Design review of a nanobody against a Gemmatimonadaceae phosphate-binding protein

This site asks a binder to cover small nonpolar patches while accommodating the glutamines, arginines and exposed backbone around them. It lies across helices and loops of a phosphate-binding protein from Gemmatimonadaceae. All structures and binding outcomes here come from computed models of the complex, and none is measured.

The target sequence is: MHIHSSLLVMARVALCLAVTGCTRAADAHVPAGAVITLAGSTSIQPFAERWAEEYAGGRIIVQSGGSTAGIKAAHDGTADIGMSSRALQPAETAGLVETVVARDGIAVIVHASNPVRALTYAQLRAIYGGTIRNWRQLGGPDAAITVITREDGSGTRDAFEQFVMGASHEITASALVTAYSGGLRKMVSQDPNAIGYVTFSQLNPQVHALAIDGVTPTEPSIASGAYRLQRPFVFLTRGAPQGAAQQFIAYVLSDAGQRIARAEGLAPVTIQ

The starting nanobody is: EVQLVESGGGLVQAGGSLRLSCVASGIDFLKNFNAWYRQPPGNERDWVATIEGGTTNYADSVKGRFTVSRDNAKNTLYLQMNSLEPEDTATYYCWDEEYDIWGQGTLVTVSS

Co-folded model of the target and the binder:
């Protein structure tokens, strides 16, 4: 048995090795210092988990909390890699290096039974601002609109607010707030009169994605920029990526990592 | 400075007509999403009509009696109100979506 004099990662990993040989051999391939913690965006989390599952270079622990929490965790060093599903504000960038790992659209969704198939950005702002409260005001059914949004610190909410609401509008205080992208989609799927928004890659047949100003969100329309409600998925490190964090980010940006992104419905960022 | 100013309110007998105007300054109505709302005495503000491009929608209580329109040359939103009923008594407000602003309102009183 050879011991890395310095690591040893110390070998506390070896605690698992004390068992009588029923242990799995997979951990024998994990390099010293290969445990990496990712924290942040709940929109990135399922893709980060897919990348982590396929990654052979070490263990990746994925924690959620929203994009703002991920930016803070990267800045404070409580995570090795922060995850943000929005662009950083200038005040947030100090001491961080941003790596864009994919691009995604924000789909505006209604219940599958809602006959409304399209909105303008003006109508969408008016709904979320609370001036339009009934679908009949837009030529739809006579039904009160249930407005659903995300919590403060959600990168998806911040991106939605930046592109849709702008500086002169705020999301109505009467909106229902949920802490999960999947939870928002589920609430919409259960309420015929609801409107919400989710990352495009999380659409399913129980909800309907609206065309906005005549543009339907699709992988091509997001990739081309014709669908304007889109944002980067960003990994964040303190300074240039180093060691195991650099190796994981390089894997994510590799052909293999980007094939996973495309297979999951994201717009890849790797160029051949 | 962006402002909306309503005018054309007043006292009218039931069955009569009025045309309300909303003149905008500092904005261009031509392509905006606009609406008329009304606030009956002692009640909350109610939706009356919307206009966006060539598309109009009306509350059931005014459909067929009221018509919303725009005059691009005058930067003015109109509400033509026909066959007025006492229930139409309210302060009428115009609204512009782009700037999220309201006029000060114009009072319409329909006497029986």
């Amino acid at each position: 048995m050879h011991i890395h004099s310095s690591l040893l990662v110390m070998a506390r990993v070896a605690l698992c090795l004390a068992v009588t040989g029923c242990t799995r051999a997979a951990d024998a391939h994990v390099p010293a210092g290969a445990v990496i913690t990712l924290a942040g965006s709940t929109s990135i989390q399922p893709f980060a988990e897919r990348w982590a599952e396929e990654y052979a270079g070490g263990r990746i622990i994925v924690q959620s909390g929203g994009s703002t929490a991920g930016i803070k965790a990267a800045h404070d060093g409580t995570a090795d890699i922060g995850m943000s599903s929005r662009a950083l504000q200038p005040a947030e960038t100090a001491g961080l290096v941003e790596t864009v790992v994919a691009r995604d659209g924000i789909a505006v969704i209604v219940h599958a039974s809602n006959p409304v198939r399209a909105l303008t950005y003006a109508q969408l702002r008016a709904i979320y601002g609370g001036t339009i409260r009934n679908w009949r005001q837009l030529g739809g059914p006579d039904a009160a609109i249930t407005v659903i949004t995300r919590e403060d610190g959600s990168g998806t909410r911040d991106a939605f607010e930046q592109f849709v609401m702008g500086a002169s509008h705020e999301i109505t205080a009467s909106a229902l707030v949920t802490a999960y992208s999947g939870g928002l989609r589920k609430m919409v799927s259960q309420d015929p009169n609801a409107i919400g928004y989710v990352t495009f890659s999380q659409l399913n047949p129980q909800v309907h994605a609206l065309a906005i100003d005549g543009v339907t969100p699709t992988e091509p329309s997001i990739a081309s920029g014709a669908y304007r409600l889109q944002r980067p998925f960003v990994f964040l490190t303190r300074g240039a990526p180093q060691g195991a964090a650099q190796q994981f980010i390089a894997y994510v940006l590799s052909d293999a990592g980007q094939r996973i992104a495309r297979a999951e419905g994201l717009a890849p960022v790797t160029i051949q | 400075e962006v402002q909306l100013v309503e005018s054309g309110g007043g006292l009218v007998q039931a069955g009569g007509s009025l045309r309300l105007s909303c003149v905008a300054s500092g904005i261009d109505f031509l392509k905006n999403f606009n609406a008329w709302y009304r606030q009956p005495p002692g009640n909350e503000r109610d939706w009356v009509a919307t206009i966006e491009g060539g598309t109009t929608n009306y509350a059931d209580s005014v459909k067929g009696r009221f018509t919303v329109s725009r005059d691009n040359a005058k930067n003015t939103l109109y509400l033509q109100m026909n066959s007025l009923e006492p229930e139409d008594t309210a302060t009428y407000y115009c609204w512009d979506e782009e700037y999220d602003i309201w006029g000060q309102g114009t009072l319409v009183t329909v006497s029986s």

Numbering runs sequentially along each chain, without an antibody scheme. At the start, the binder's Phe33 and Trp95 rest against the target around Ala126, while its framework residues Tyr37, Trp47 and Trp102 cover target Thr131, Arg136 and Gln137. Each variant is built on the current lead and compared with it.

Lysine in place of Asn57, in the binder's CDR2, is a large predicted setback. The asparagine only grazes target residues Arg136 through Gly139, and with lysine no reliable complex emerges. A positive charge may be unwelcome so near Arg136.

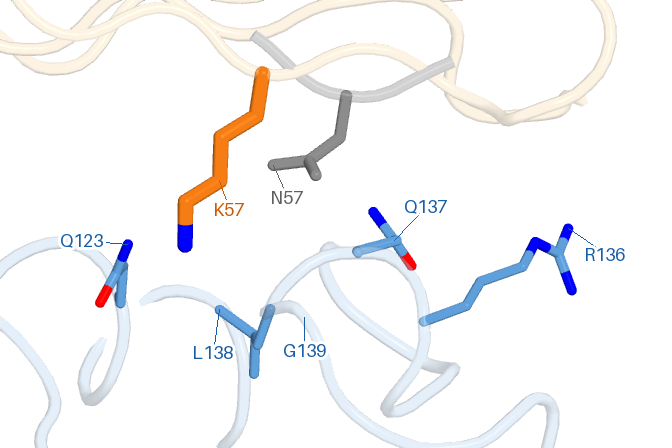
Lysine in place of Asn57 near target Gln123 and Arg136 through Gly139, with the old side chain gray, the new one orange and target residues blue. Only one of the repeated predictions is pictured each time, with dashes for its possible hydrogen bonds; the text counts only contacts that most of the models share.

Put simply, leucine in place of Trp95, in CDR3, is expected to make the binder stick far less tightly. The tryptophan lies against target Ala126 and Thr131, and without it the model finds no convincing placement. Leucine is also hydrophobic, so the ring's breadth or shape probably matters.

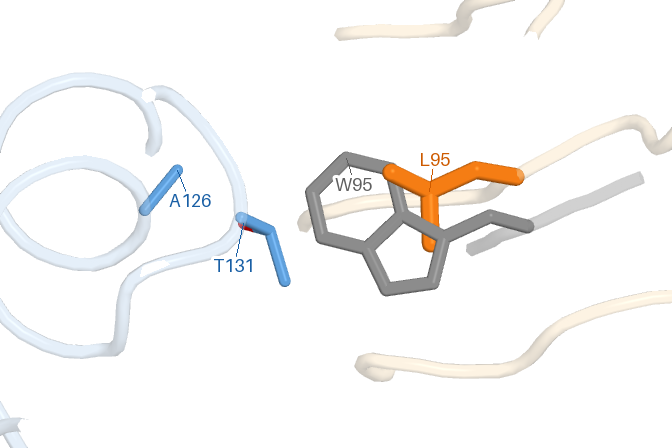
Leucine in place of Trp95, beside target Ala126 and Thr131.

Versus the current lead, the variant with tyrosine in place of Glu98, in CDR3, is predicted to be a much weaker binder. Glu98 only brushes target Ser168 and His169, yet the variant has no dependable pose. Such light contacts do not explain the loss.

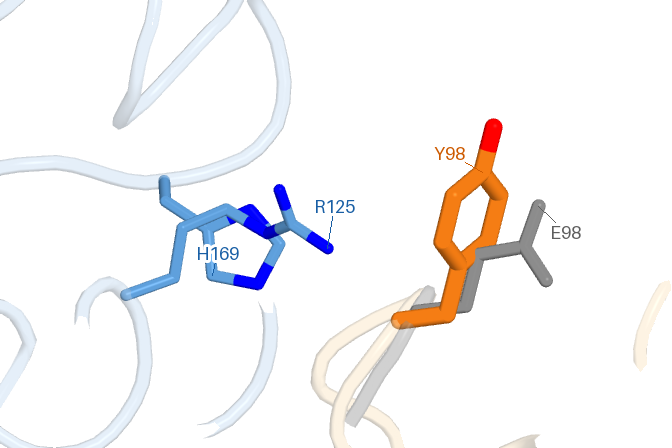
Tyrosine in place of Glu98, overlaid on the earlier pose near target Arg125 and His169.

Tyrosine in place of Asn57 together with alanine in place of Glu97 is a predicted improvement, and both swaps carry forward. Tyr57 settles against target Leu138 and Gly139, which asparagine hardly reached. In CDR3, Glu97 gives up its salt bridge to target Arg125, its hydrogen bonds to His169 and its packing on Ala122, while Ala97 makes a backbone hydrogen bond to Arg125.

Elsewhere, binder Trp95 reaches target Ile132, binder Arg45 gains a backbone hydrogen bond with Arg133, and binder Lys63 approaches the like-charged Arg136. Binder Phe33 leaves target Ala122 and Ala126, and binder Glu52 loses its bond to Thr120. Neither swap can take the credit alone, but the salt bridge appears dispensable in this combination.

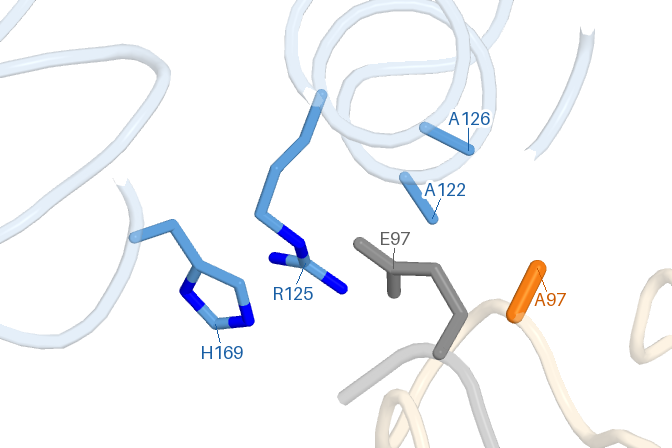
Alanine in place of Glu97, with target Ala122, Arg125, Ala126 and His169.

Glycine in place of Leu30, in CDR1, should make the binder stick more tightly according to the model, and it joins the lead. Neither residue touches the target consistently, so contacts offer no explanation. Glycine may let the loop adopt a more suitable shape.

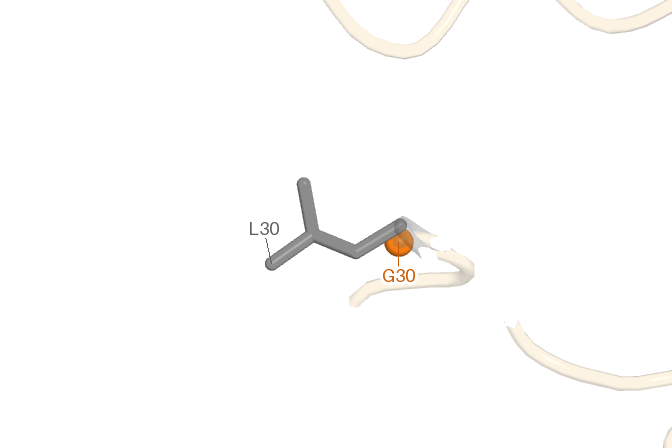
Glycine in place of Leu30, with no target residue close enough to draw.

Against the current lead, the variant with serine in place of Tyr58, in CDR2, and glycine in place of Ala97 is probably the weaker binder. Position 58 still skims target Arg136 and position 97 keeps its backbone bond to Arg125, but binder Trp95 loses contact with Ile132. Either smaller residue could loosen the support for the binding face, and the pair is dropped.

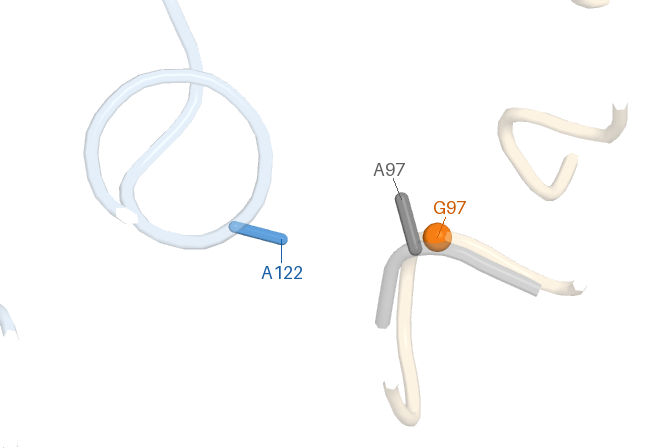
Glycine in place of Ala97, near target Ala122.

Tyrosine in place of Phe33, in CDR1, is a computed improvement and enters the lead. The ring stays against target Gln123 and Ile132, trades Leu138 for Gln137, and now hydrogen-bonds to the Gln137 backbone. Binder Tyr37 also regains packing on target Thr131, and binder Tyr57 extends its contact to Gln137. The added hydroxyl plausibly helps by pairing with a backbone group while the ring still covers nonpolar surface.

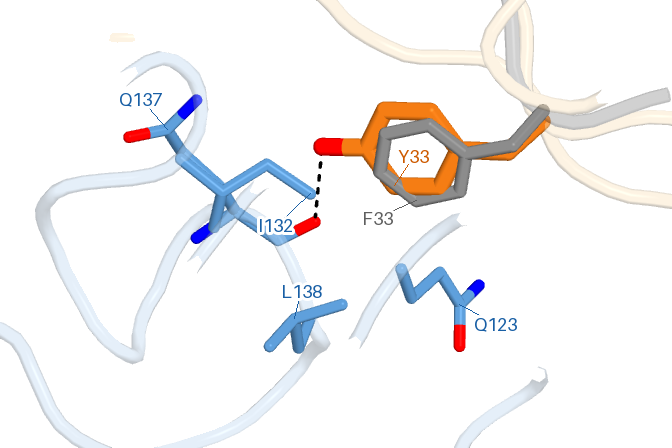
Tyrosine in place of Phe33, among target Gln123, Ile132, Gln137 and Leu138.

In short, isoleucine in place of Thr50, in CDR2, is predicted to loosen binding. Thr50 hydrogen-bonds to the target's Gln137 backbone in the starting design, but by now makes only glancing contact. Isoleucine presses against that glutamine, while binder Tyr57 loses its own contact with it. The larger, nonpolar side chain may crowd this polar spot, so threonine stays.

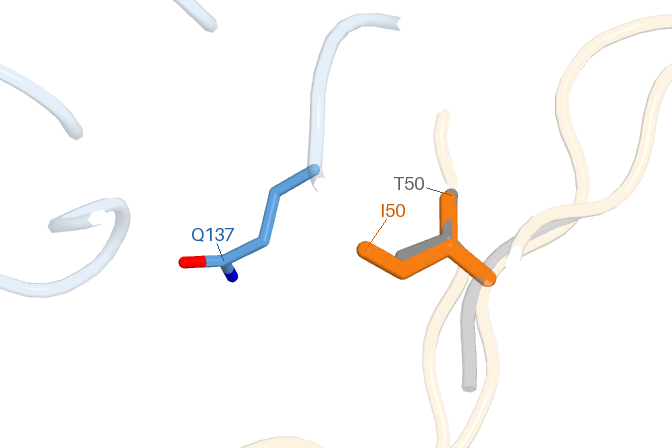
Isoleucine in place of Thr50, beside target Gln137.

With asparagine in place of Asp100, in CDR3, the variant is probably as good a binder as the current lead, which stands. Both residues lie against target His169 and hydrogen-bond to it, suggesting that this contact does not need a negative charge.

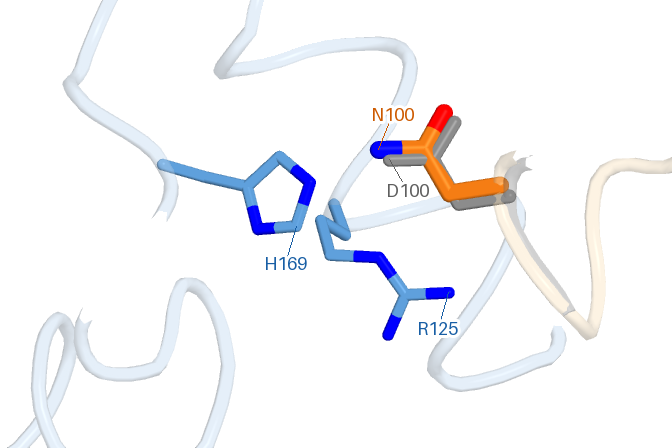
Asparagine in place of Asp100, with target Arg125 and His169.

Leucine in place of Glu52 together with tryptophan in place of Tyr57, both in CDR2, is a large predicted setback. The binder takes a different pose, with Leu52 on target Leu176 and Trp57 on Asp191 and Pro192. The original hydrogen bond from position 52 to Gln123 is gone, as is the packing of position 57 along Gln137 through Gly139. Losing the polar partner, adding bulk, or both could be responsible.

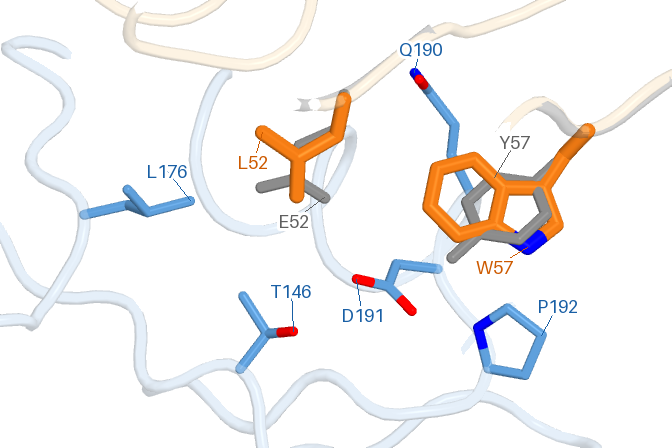
Tryptophan in place of Tyr57 and leucine in place of Glu52, with the old binder overlaid on the new pose near target Thr146, Leu176, Gln190, Asp191 and Pro192.

Histidine in place of both Glu52 and Asp100 is expected to make the binder stick far less tightly. The original acids hydrogen-bond to target Gln123 and His169 respectively, and the variant yields no trustworthy complex. The rings may not reproduce those bonds, though the effects of the two swaps cannot be separated.

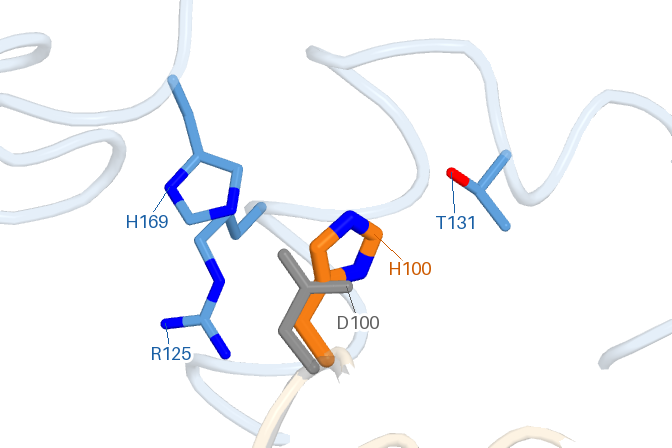
Histidine in place of Asp100, overlaid on the earlier pose near target Arg125, Thr131 and His169.

Compared with the current lead, leucine in place of Tyr57 probably gives an equally good binder, and tyrosine is kept. Leucine covers the same target residues, Gln137, Leu138 and Gly139. This patch seems to need uncharged packing surface, with no special demand for a ring or hydroxyl.

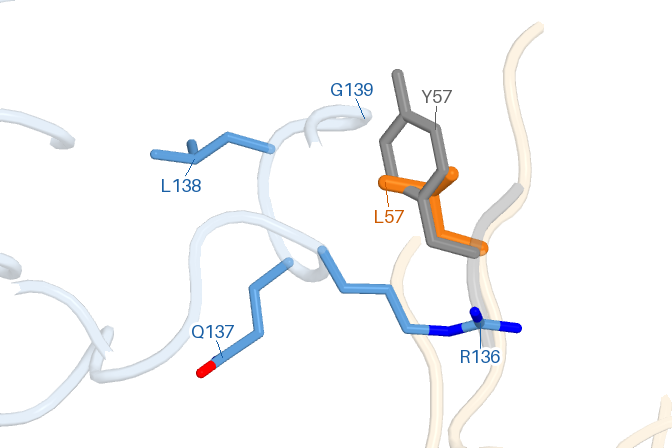
Leucine in place of Tyr57, alongside target Arg136, Gln137, Leu138 and Gly139.

Aspartate in place of Glu52 is a neutral change in the predictions, leaving the lead as it is. The shorter acid still hydrogen-bonds to target Gln123, so this contact apparently tolerates some difference in reach.

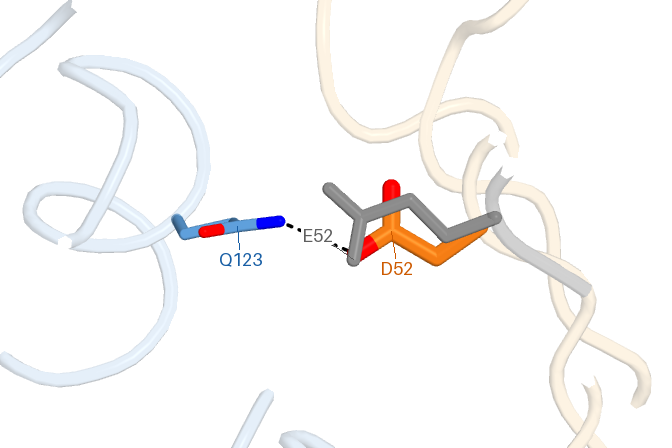
Aspartate in place of Glu52, beside target Gln123.

Put simply, phenylalanine in place of Tyr58 is modelled to stick about as well as before, and is not adopted. Either ring makes only marginal contact with target Arg136, and the hydroxyl seems to contribute little.

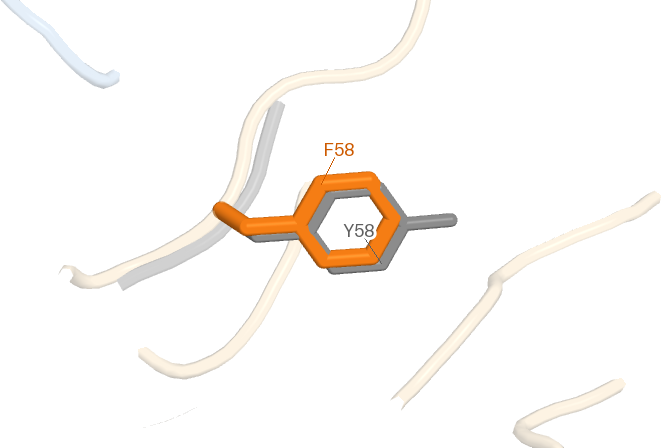
Phenylalanine in place of Tyr58, with no target residue close enough to draw.

Versus the current lead, serine in place of Trp95 gives a far weaker predicted binder. Tryptophan here spans target Ala126, Thr131 and Ile132, and serine leaves the model without a credible pose. As with leucine, the smaller side chain probably cannot cover that surface.

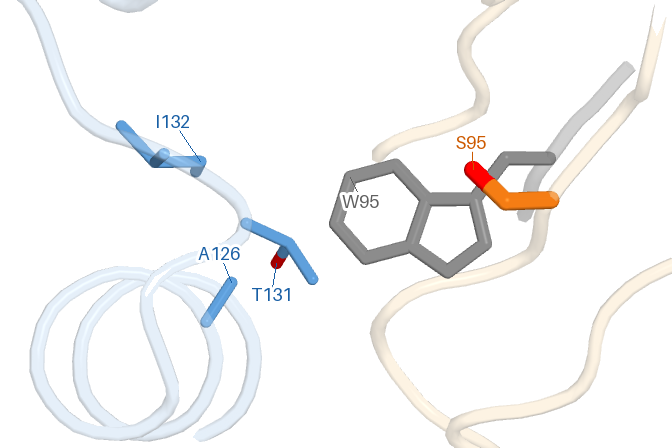
Serine in place of Trp95, with target Ala126, Thr131 and Ile132.

The best design carries Gly30, Tyr33, Tyr57 and Ala97. It is predicted to bind far better than the start, and its interface is modelled with confidence.

Its sequence is: EVQLVESGGGLVQAGGSLRLSCVASGIDFGKNYNAWYRQPPGNERDWVATIEGGTTYYADSVKGRFTVSRDNAKNTLYLQMNSLEPEDTATYYCWDAEYDIWGQGTLVTVSS

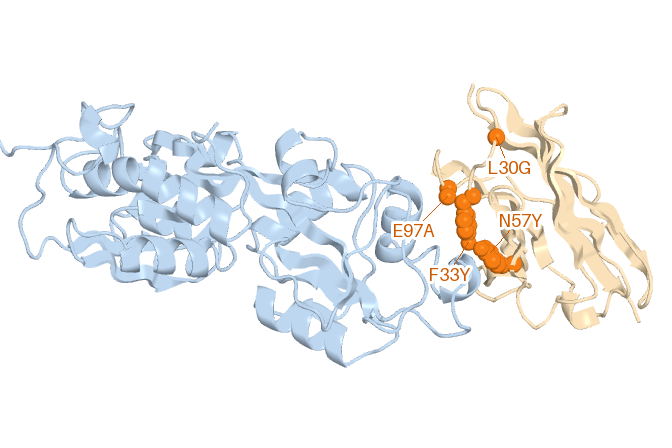
The whole final complex, with the target pale blue, the binder pale orange and side chains that differ from the start as orange spheres.

The predictions favor an aromatic core on this target. Binder position 95 wants tryptophan over target Ala126, Thr131 and Ile132, and position 33 wants tyrosine, which combines packing with a bond to the Gln137 backbone. Position 57 takes tyrosine or leucine along target Gln137 through Gly139. Binder Tyr37, Trp47 and Trp102 complete the cover of target Thr131, Arg136 and Gln137, and binder Asp60 forms a salt bridge with Arg136 despite lying near Asp142, but none of these framework positions is varied.

Around that core, the models favor hydrogen-bonding partners: glutamate or aspartate at binder position 52 for target Gln123, and aspartate or asparagine at 100 for His169. Alanine serves at 97, where the bond to target Arg125 runs through backbone, and glycine is preferred to leucine at 30. The swaps to avoid are smaller residues at 95, lysine at 57, isoleucine at 50 and tyrosine at 98. Leu52 with Trp57, His52 with His100, and Ser58 with Gly97 are disfavored as pairs, with the individual blame unresolved.